Substitutions in an antibody Fv against neogenin

An arginine on a loop of the target, a fibronectin type-III domain of mouse neogenin, was the most distinctive residue of this site. The starting antibody Fv surrounded its side chain with light-chain carboxylates and hydrogen-bonded to its backbone through the heavy chain. All structures, gains, losses and neutral effects described here were computed, not measured.

Target sequence: APRDVVASLVSTRFIKLTWRTPASDPHGDNLTYSVFYTKEGVARERVENTSQPGEMQVTIQNLMPATVYIFKVMAQNKHGSGESSAPLRVETQPE

Starting Fv: VH: EVQLVQSGAEVKKPGASVKVSCKASGYTFTKYILHWVRQAPGQGLEWIGGIVPKWGTPVYRRKFQGRVTMTADTSTSTVYMELSSLRSEDTAVYYCARLTTENDYDVWGQGTLVTVSS VL: DVQVTQSPSSLSASVGDRVTITCRSSQSLLDIDGDNELSWYLHKPGKAPQLLIYEASKRASGVPDRFSGSGSGTDFTLTISSLQPEDFATYYCMQTFINPLTFGQGTKVEIK

Predicted starting complex, target first:
Amino acid sequence: APRDVVASLVSTRFIKLTWRTPASDPHGDNLTYSVFYTKEGVARERVENTSQPGEMQVTIQNLMPATVYIFKVMAQNKHGSGESSAPLRVETQPE
Amino acid sequence: EVQLVQSGAEVKKPGASVKVSCKASGYTFTKYILHWVRQAPGQGLEWIGGIVPKWGTPVYRRKFQGRVTMTADTSTSTVYMELSSLRSEDTAVYYCARLTTENDYDVWGQGTLVTVSS
Amino acid sequence: DVQVTQSPSSLSASVGDRVTITCRSSQSLLDIDGDNELSWYLHKPGKAPQLLIYEASKRASGVPDRFSGSGSGTDFTLTISSLQPEDFATYYCMQTFINPLTFGQGTKVEIK
Repeated sequence: APRDVVASLVSTRFIKLTWRTPASDPHGDNLTYSVFYTKEGVARERVENTSQPGEMQVTIQNLMPATVYIFKVMAQNKHGSGESSAPLRVETQPE
Repeated sequence: EVQLVQSGAEVKKPGASVKVSCKASGYTFTKYILHWVRQAPGQGLEWIGGIVPKWGTPVYRRKFQGRVTMTADTSTSTVYMELSSLRSEDTAVYYCARLTTENDYDVWGQGTLVTVSS
Repeated sequence: DVQVTQSPSSLSASVGDRVTITCRSSQSLLDIDGDNELSWYLHKPGKAPQLLIYEASKRASGVPDRFSGSGSGTDFTLTISSLQPEDFATYYCMQTFINPLTFGQGTKVEIK
């Protein structure tokens, strides 16, 4: 699972996440990532993918203000996906 | 066959607590969120909250915050809901339900009647 | 909180009738991906609720095609094209757009 998943920037309608490579692949040059997120209390997940191999950040946009989101990050390569990170709870700013 | 089987009916006095169990079978327990919904006599359905079994993380509707505790036991594929400081208006049938990734309840428990009377 | 309001609260109908039930939300339930976070349930006394429609218009597995859902945003409709004896029940809509999840007050469909 990706390590040290944090919200590096929190706004009213977007959140920037950063993380580190999984311990199993500390270099991670060929990894891409999927960031799954959902509003707290419901199950429908949305996904944002990193655009380039090796990127370990994403900005999640079009969020609602004053709303709690649950984020998970999963590393992947052409052969498959790893285990997702522990859920990270982040609340957007109020308007 | 996917099933949610709940514990039996309970009769309680005001001020007591009740703990209702919901045992899941027929699917991978840790892959679905479980919610609790109740219906008081003559009333509609009311969401209480839920739990993510893989992580044991609950979410509670604000009116129940402080009185409700939800837990999950992955070794027995069972979730529990405990409601404390019971009042007469807590008399209801309590359901557990499995929340799908499409945000619907495709499987429900049979319901547990909790009666609060003096 | 998002409120959903059903209409009518009750109705009487005969077997074979077309029945329409509406659900109105206090705010749009359309998410950014174009999915409406609205589902419909059937509930009979002494039994667990049963899912009929999810995402406003999609029929759940095993649900007869006489049940259909329509609408988007704030206004939604459940239609039973030809009412059958087993359809006499209370129907609920539920929004799952945002916590807390909320149900409509219910619509009781009774035999005339």

Residues were numbered sequentially along each chain, not by an antibody scheme. The arginine was target Arg44, and its salt-bridge partners were light-chain Asp31, Asp35, Glu37 and Glu55. Each mutant was made from and compared with the current lead, initially the starting Fv.

The first mutant combined light-chain I32Y and E37D in CDR-L1. Ile32 had packed against target Arg46 and Asn62, and Glu37 had paired with target Arg44. One would expect this mutant to bind far more weakly than the current lead. It could not be placed reliably on the target. A bulky ring may have crowded the site, or the shorter acid may have reached its partner less well.

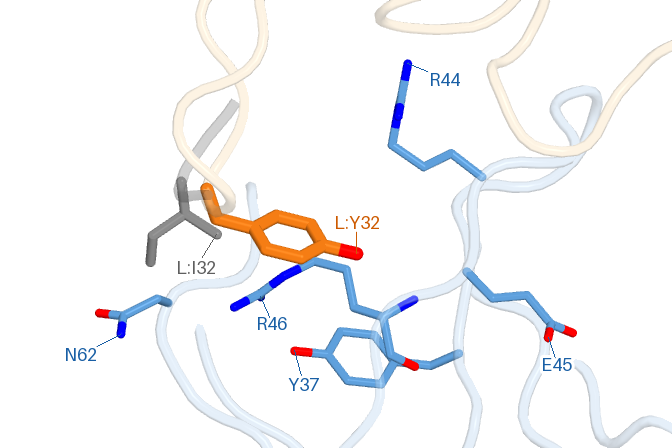
Light-chain I32Y overlaid on the earlier pose near target Arg44, Arg46 and Asn62, with the old side chain gray, the new one orange and target residues blue. Dashes in these pictures mark polar contacts in a single prediction; a bond that most other predictions lack is treated as absent in the text.

Heavy-chain I33Q was next paired with light-chain T96M. Ile33, in CDR-H1, had rested on target Ala43, while Thr96, in CDR-L3, had grazed target Val42. With these substitutions, predicted affinity fell steeply. No dependable model of the complex emerged. A polar amide may have suited the alanine poorly, or methionine may have needed more room than was available.

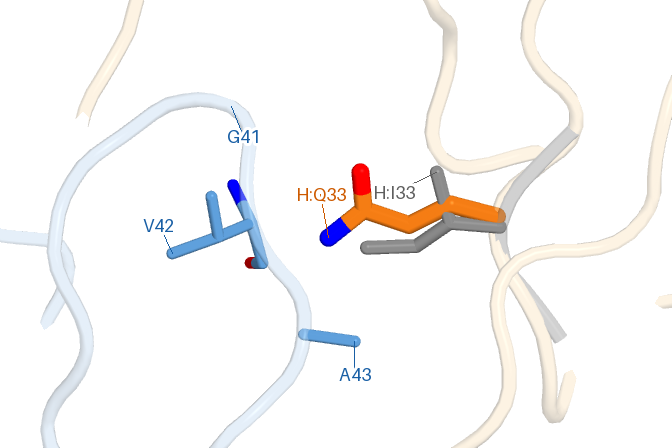
Heavy-chain I33Q overlaid on the earlier pose beside target Gly41, Val42 and Ala43.

Light-chain F97Q and I98Q replaced CDR-L3 residues that had packed against target Met64, with the Phe97 backbone also hydrogen-bonding to target Lys39. On this prediction, the substitutions would make binding little different. Both glutamines still lay against Met64, and Gln97 kept the backbone bond while adding another hydrogen bond to Lys39. This patch apparently did not require strongly hydrophobic partners. The current lead was retained.

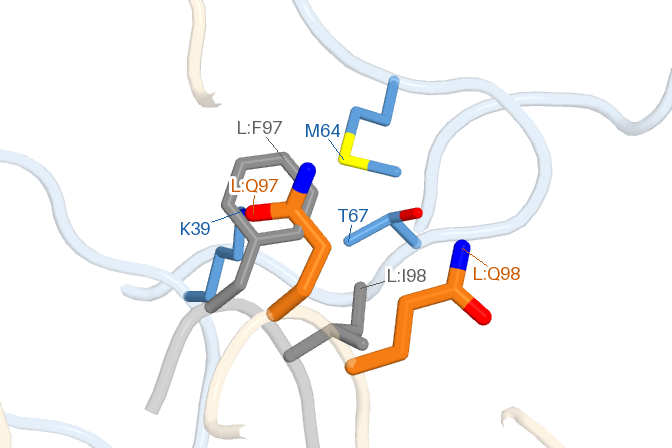
Light-chain F97Q and I98Q with target Lys39, Met64 and Thr67.

Light-chain D31I and D33L replaced CDR-L1 aspartates that had formed salt bridges with target Arg44 and Arg46, respectively. The model said that the pair greatly weakened the interface. It gave no trustworthy bound arrangement. Hydrocarbon side chains cannot balance an arginine's charge, so lost charge pairing was the likely cause, although neither substitution was tested alone.

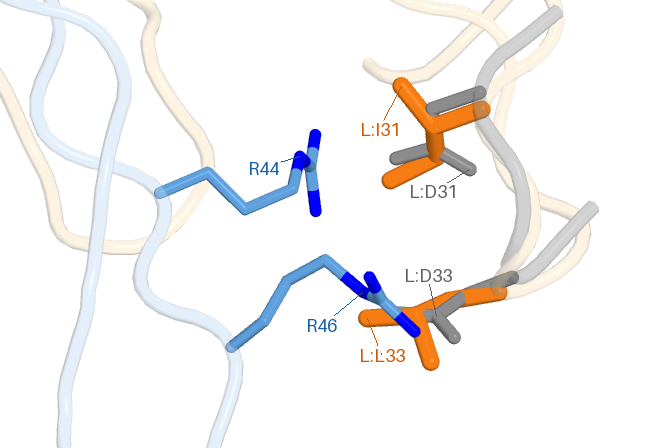
Light-chain D31I and D33L overlaid on the earlier pose near target Arg44 and Arg46.

Another mutant joined heavy-chain T101D to light-chain N99E. Thr101, in CDR-H3, had brushed target Ala43 and Arg44, and Asn99, in CDR-L3, had brushed target Glu40 and Gly41. Our calculations indicated that the substitutions strongly disfavored complex formation. The bound geometry was uncertain, but the added acids may have been repelled by target Glu45 and Glu40.

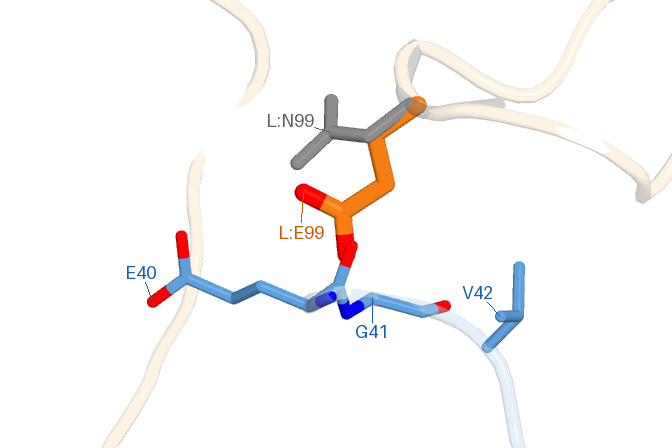
Light-chain N99E overlaid on the earlier pose beside target Glu40, Gly41 and Val42.

Light-chain D31T and N99H changed the aspartate paired with target Arg44 and the asparagine near target Glu40. In predicted binding, this mutant underperformed the current lead by a wide margin. Its contacts could not be assigned with confidence. Both mutants lacking light-chain Asp31 had fared badly, suggesting that its salt bridge mattered, though both lacking Asn99 had done so too.

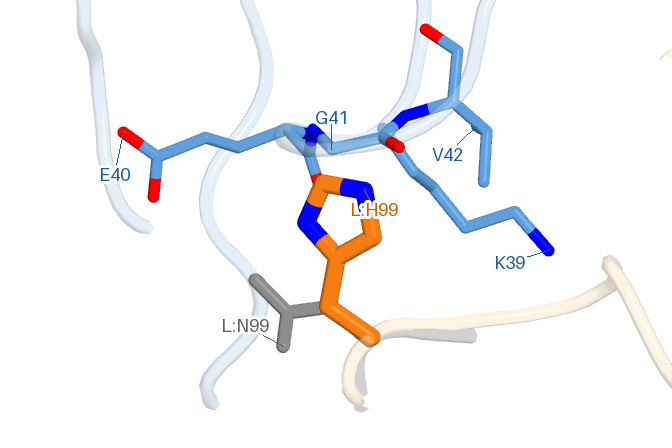
Light-chain N99H overlaid on the earlier pose near target Lys39, Glu40 and Gly41.

Heavy-chain E102H accompanied light-chain F97H. Glu102, in CDR-H3, had hydrogen-bonded through its backbone to target Arg44, and Phe97 had contacted target Lys39 and Met64. One would expect this mutant to bind about as tightly as the current lead, which stayed in place. His102 made no lasting contact, while His97 left Met64 and added a hydrogen bond to Lys39. Light-chain Glu37 switched from target Arg44 to Lys39, and light-chain Asp33 took up a salt bridge with Arg44. These exchanges may have roughly cancelled.

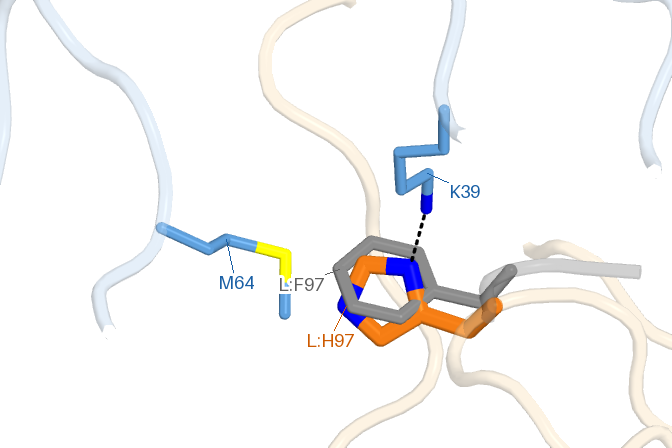
Light-chain F97H with target Lys39 and Met64.

Heavy-chain E102R was then combined with light-chain I32L, altering the residue whose backbone had bonded to target Arg44 and the one that had leaned on target Arg46 and Asn62. With this pair, computed affinity decreased sharply. No convincing placement was found. The new arginine may have been repelled by Arg44, or leucine's different branching may have fitted poorly.

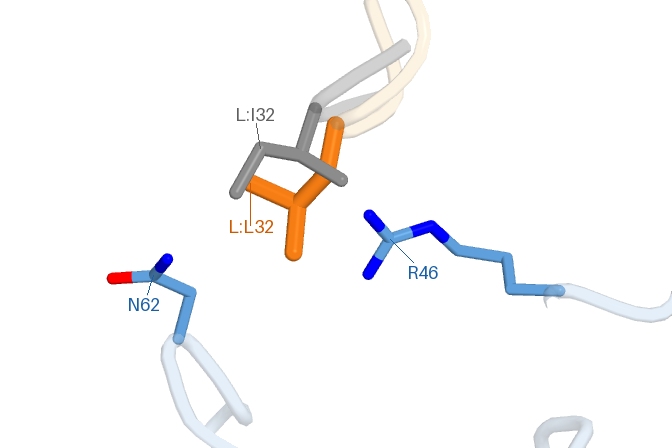
Light-chain I32L overlaid on the earlier pose beside target Arg46 and Asn62.

Heavy-chain I33Y and T101S changed the isoleucine on target Ala43 and the threonine that had skimmed target Ala43 and Arg44. On this prediction, the substitutions would make binding stronger. Tyr33 packed against target Gly41 and Val42 and hydrogen-bonded to the Gly41 backbone, while Ser101 remained peripheral. Light-chain Asn99 gained a bond to the backbone of target Glu40, although some packing was lost elsewhere. Glycine leaves its backbone accessible to a broad ring, which offered a plausible explanation, but a contribution from serine could not be excluded. This mutant became the current lead.

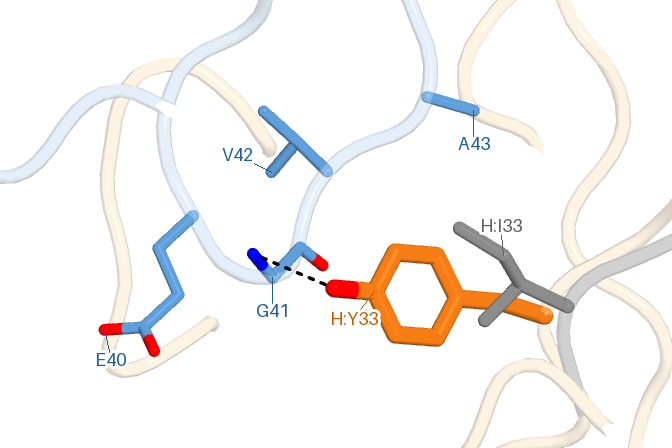
Heavy-chain I33Y with target Glu40, Gly41, Val42 and Ala43.

Heavy-chain V52D and S101K followed. Val52, in CDR-H2, had made no persistent target contact, and Ser101 had only skimmed target Ala43 and Arg44. The model said that the pair greatly strengthened the interface. Asp52 formed a salt bridge with target Lys72, and Lys101 with target Glu45. Heavy-chain Tyr33 shifted its packing from target Gly41 to Ala43, and both it and heavy-chain His35 lost their hydrogen bonds to Gly41. The new charge pairs presumably outweighed those losses, and Glu45 offered a reason why aspartate at position 101 might have been unwelcome. Both substitutions were carried forward.

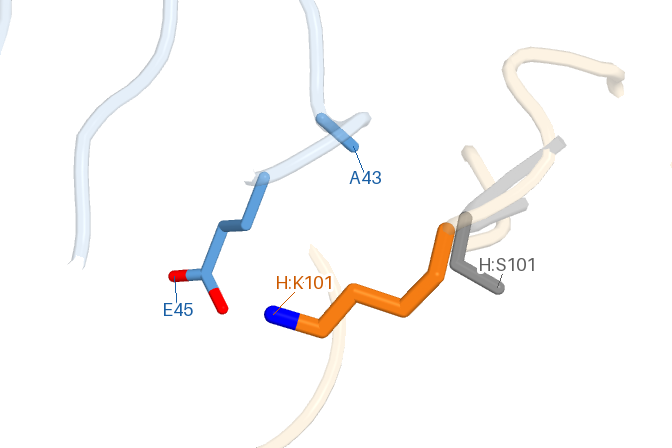
Heavy-chain S101K with target Ala43 and Glu45.

The next mutant carried light-chain D35N and I98E. Asp35 had packed against and formed a salt bridge with target Arg44, while Ile98 by now only grazed target Lys39 and Thr67. Our calculations indicated that the pair was roughly neutral toward complex formation, and it was not adopted. Asn35 kept the packing without the salt bridge, and Glu98 scarcely reached target Met64. Charge at position 35 seemed dispensable, perhaps because other acids still attended the arginine.

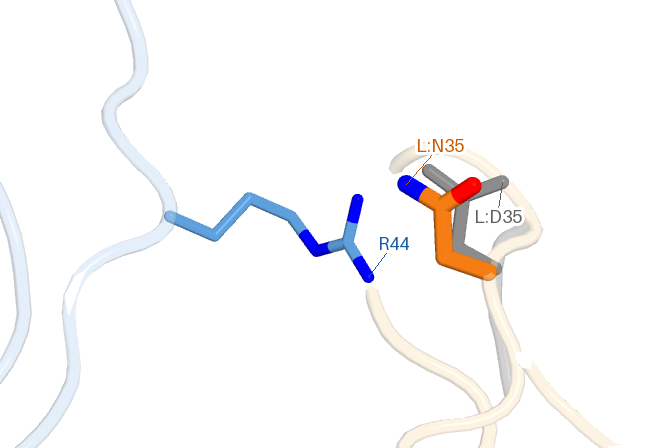
Light-chain D35N with target Arg44.

Heavy-chain P58T was paired with light-chain D35Y. Pro58, in CDR-H2, had lacked a stable target contact, and Asp35 had engaged target Arg44. In predicted binding, this mutant outperformed the current lead. Tyr35 lay against Arg44 with no salt bridge, and Thr58 lightly touched target Glu40. An aromatic face can interact favorably with arginine's flat, charged end, which may have explained the gain, although replacing proline could also have eased the heavy-chain loop. This mutant became the current lead.

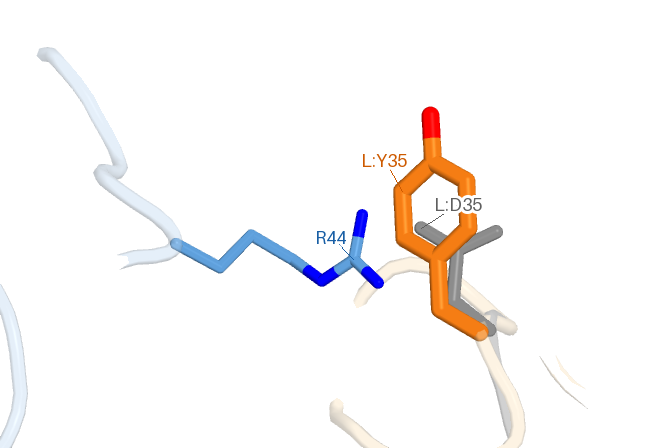
Light-chain D35Y with target Arg44.

Heavy-chain N103Q came with light-chain T96W. Asn103, in CDR-H3, had hydrogen-bonded to the backbone of target Ala43 and Arg44, and Thr96 had just reached target Val42. One would expect this mutant to bind much more weakly than the current lead. Gln103 kept those bonds and packed against Val42 and Ala43, while Trp96 met Arg44. However, heavy-chain Tyr33 and Leu99 lost their packing with Val42, and heavy-chain Glu102 lost its backbone bond to Arg44. The larger side chains probably made their contacts by displacing well-seated neighbors.

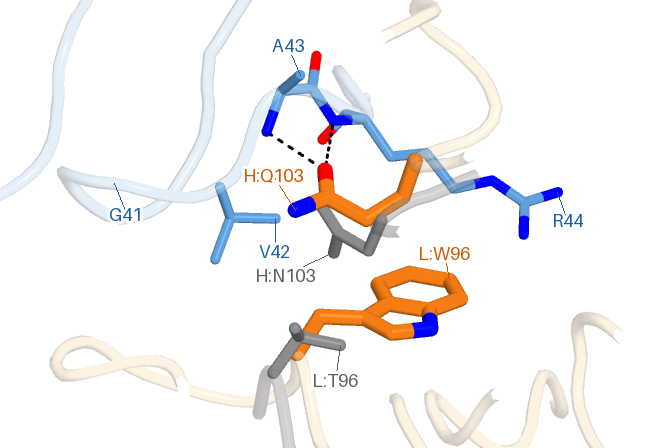
Heavy-chain N103Q and light-chain T96W with target Val42, Ala43 and Arg44.

Light-chain Y35N and E37D altered residues that had both packed against target Arg44, with Glu37 also forming a salt bridge. With these substitutions, predicted affinity decreased. Asn35 still touched the arginine and Asp37 kept the salt bridge, but neither Asp37 nor light-chain Glu55 packed against it. Loss of the ring, shortening of the acid, or both had probably loosened the enclosure.

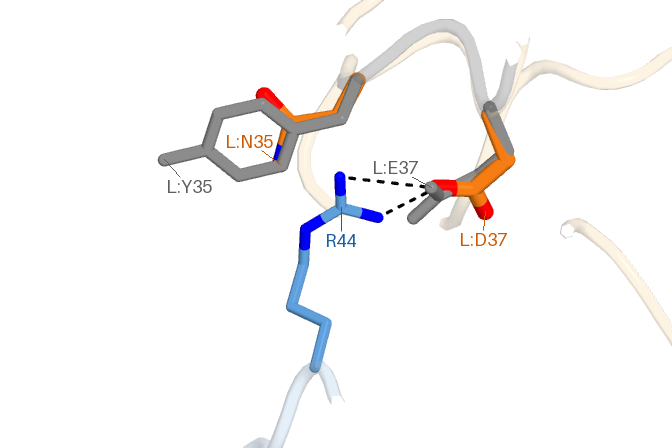
Light-chain Y35N and E37D with target Arg44.

Heavy-chain W55T was combined with heavy-chain E102Q. Trp55, in CDR-H2, had covered target Ser85, Ala86 and Pro87, and the Glu102 backbone had bonded to target Arg44. On this prediction, the pair would make binding weaker. Thr55 reached only Pro87, and neighboring heavy-chain Lys54 lost its salt bridge with target Glu83. Because Gln102 preserved the backbone bond, removal of the broad indole ring was the likelier cause.

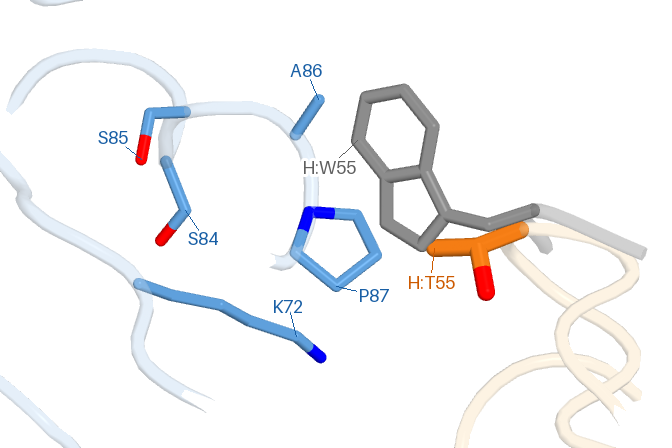
Heavy-chain W55T with target Ser85, Ala86 and Pro87.

The best design overall carried heavy-chain I33Y, V52D, P58T and T101K with light-chain D35Y. It was predicted to bind far better than the starting Fv, and its interface was modelled with confidence.

Final Fv: VH: EVQLVQSGAEVKKPGASVKVSCKASGYTFTKYYLHWVRQAPGQGLEWIGGIDPKWGTTVYRRKFQGRVTMTADTSTSTVYMELSSLRSEDTAVYYCARLTKENDYDVWGQGTLVTVSS VL: DVQVTQSPSSLSASVGDRVTITCRSSQSLLDIDGYNELSWYLHKPGKAPQLLIYEASKRASGVPDRFSGSGSGTDFTLTISSLQPEDFATYYCMQTFINPLTFGQGTKVEIK

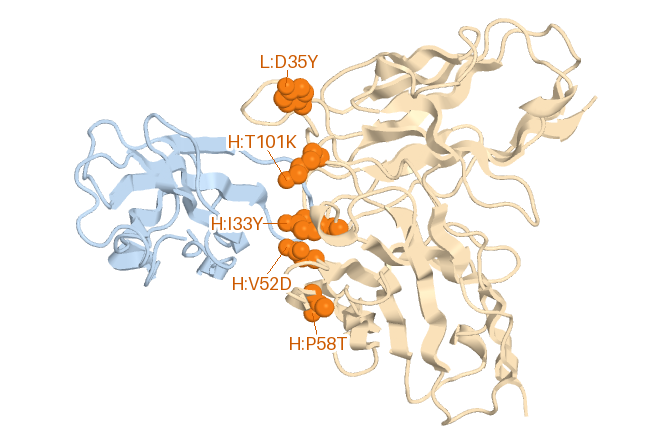
The whole final complex, with the target pale blue, the Fv pale orange and side chains that differ from the start as orange spheres.

The predictions favored enclosing target Arg44 with acids at light-chain 31, 37 and 55 and a tyrosine at light-chain 35, while light-chain Ile32 and Asp33 met target Arg46. Along target Val42 to Arg44, they favored heavy-chain Tyr33 and Leu99 for packing and heavy-chain Asn103 for hydrogen bonds to the backbone. Farther out, the preferred design matched heavy-chain Asp52, Lys54 and Lys101 to target Lys72, Glu83 and Glu45, respectively, and kept heavy-chain Trp55 across target Ser85 to Pro87. Light-chain 97 and 98 tolerated polar replacements.

Because substitutions came in pairs and some contact residues were never varied, these individual preferences remained inferences. Within that limit, the predictions argued against stripping the acids from light-chain 31 and 33, reshaping light-chain Ile32, shortening light-chain Glu37 or shrinking heavy-chain Trp55. They also disfavored adding bulk at light-chain 96 and 99 or heavy-chain 103, and placing a new charge beside a target charge of the same sign.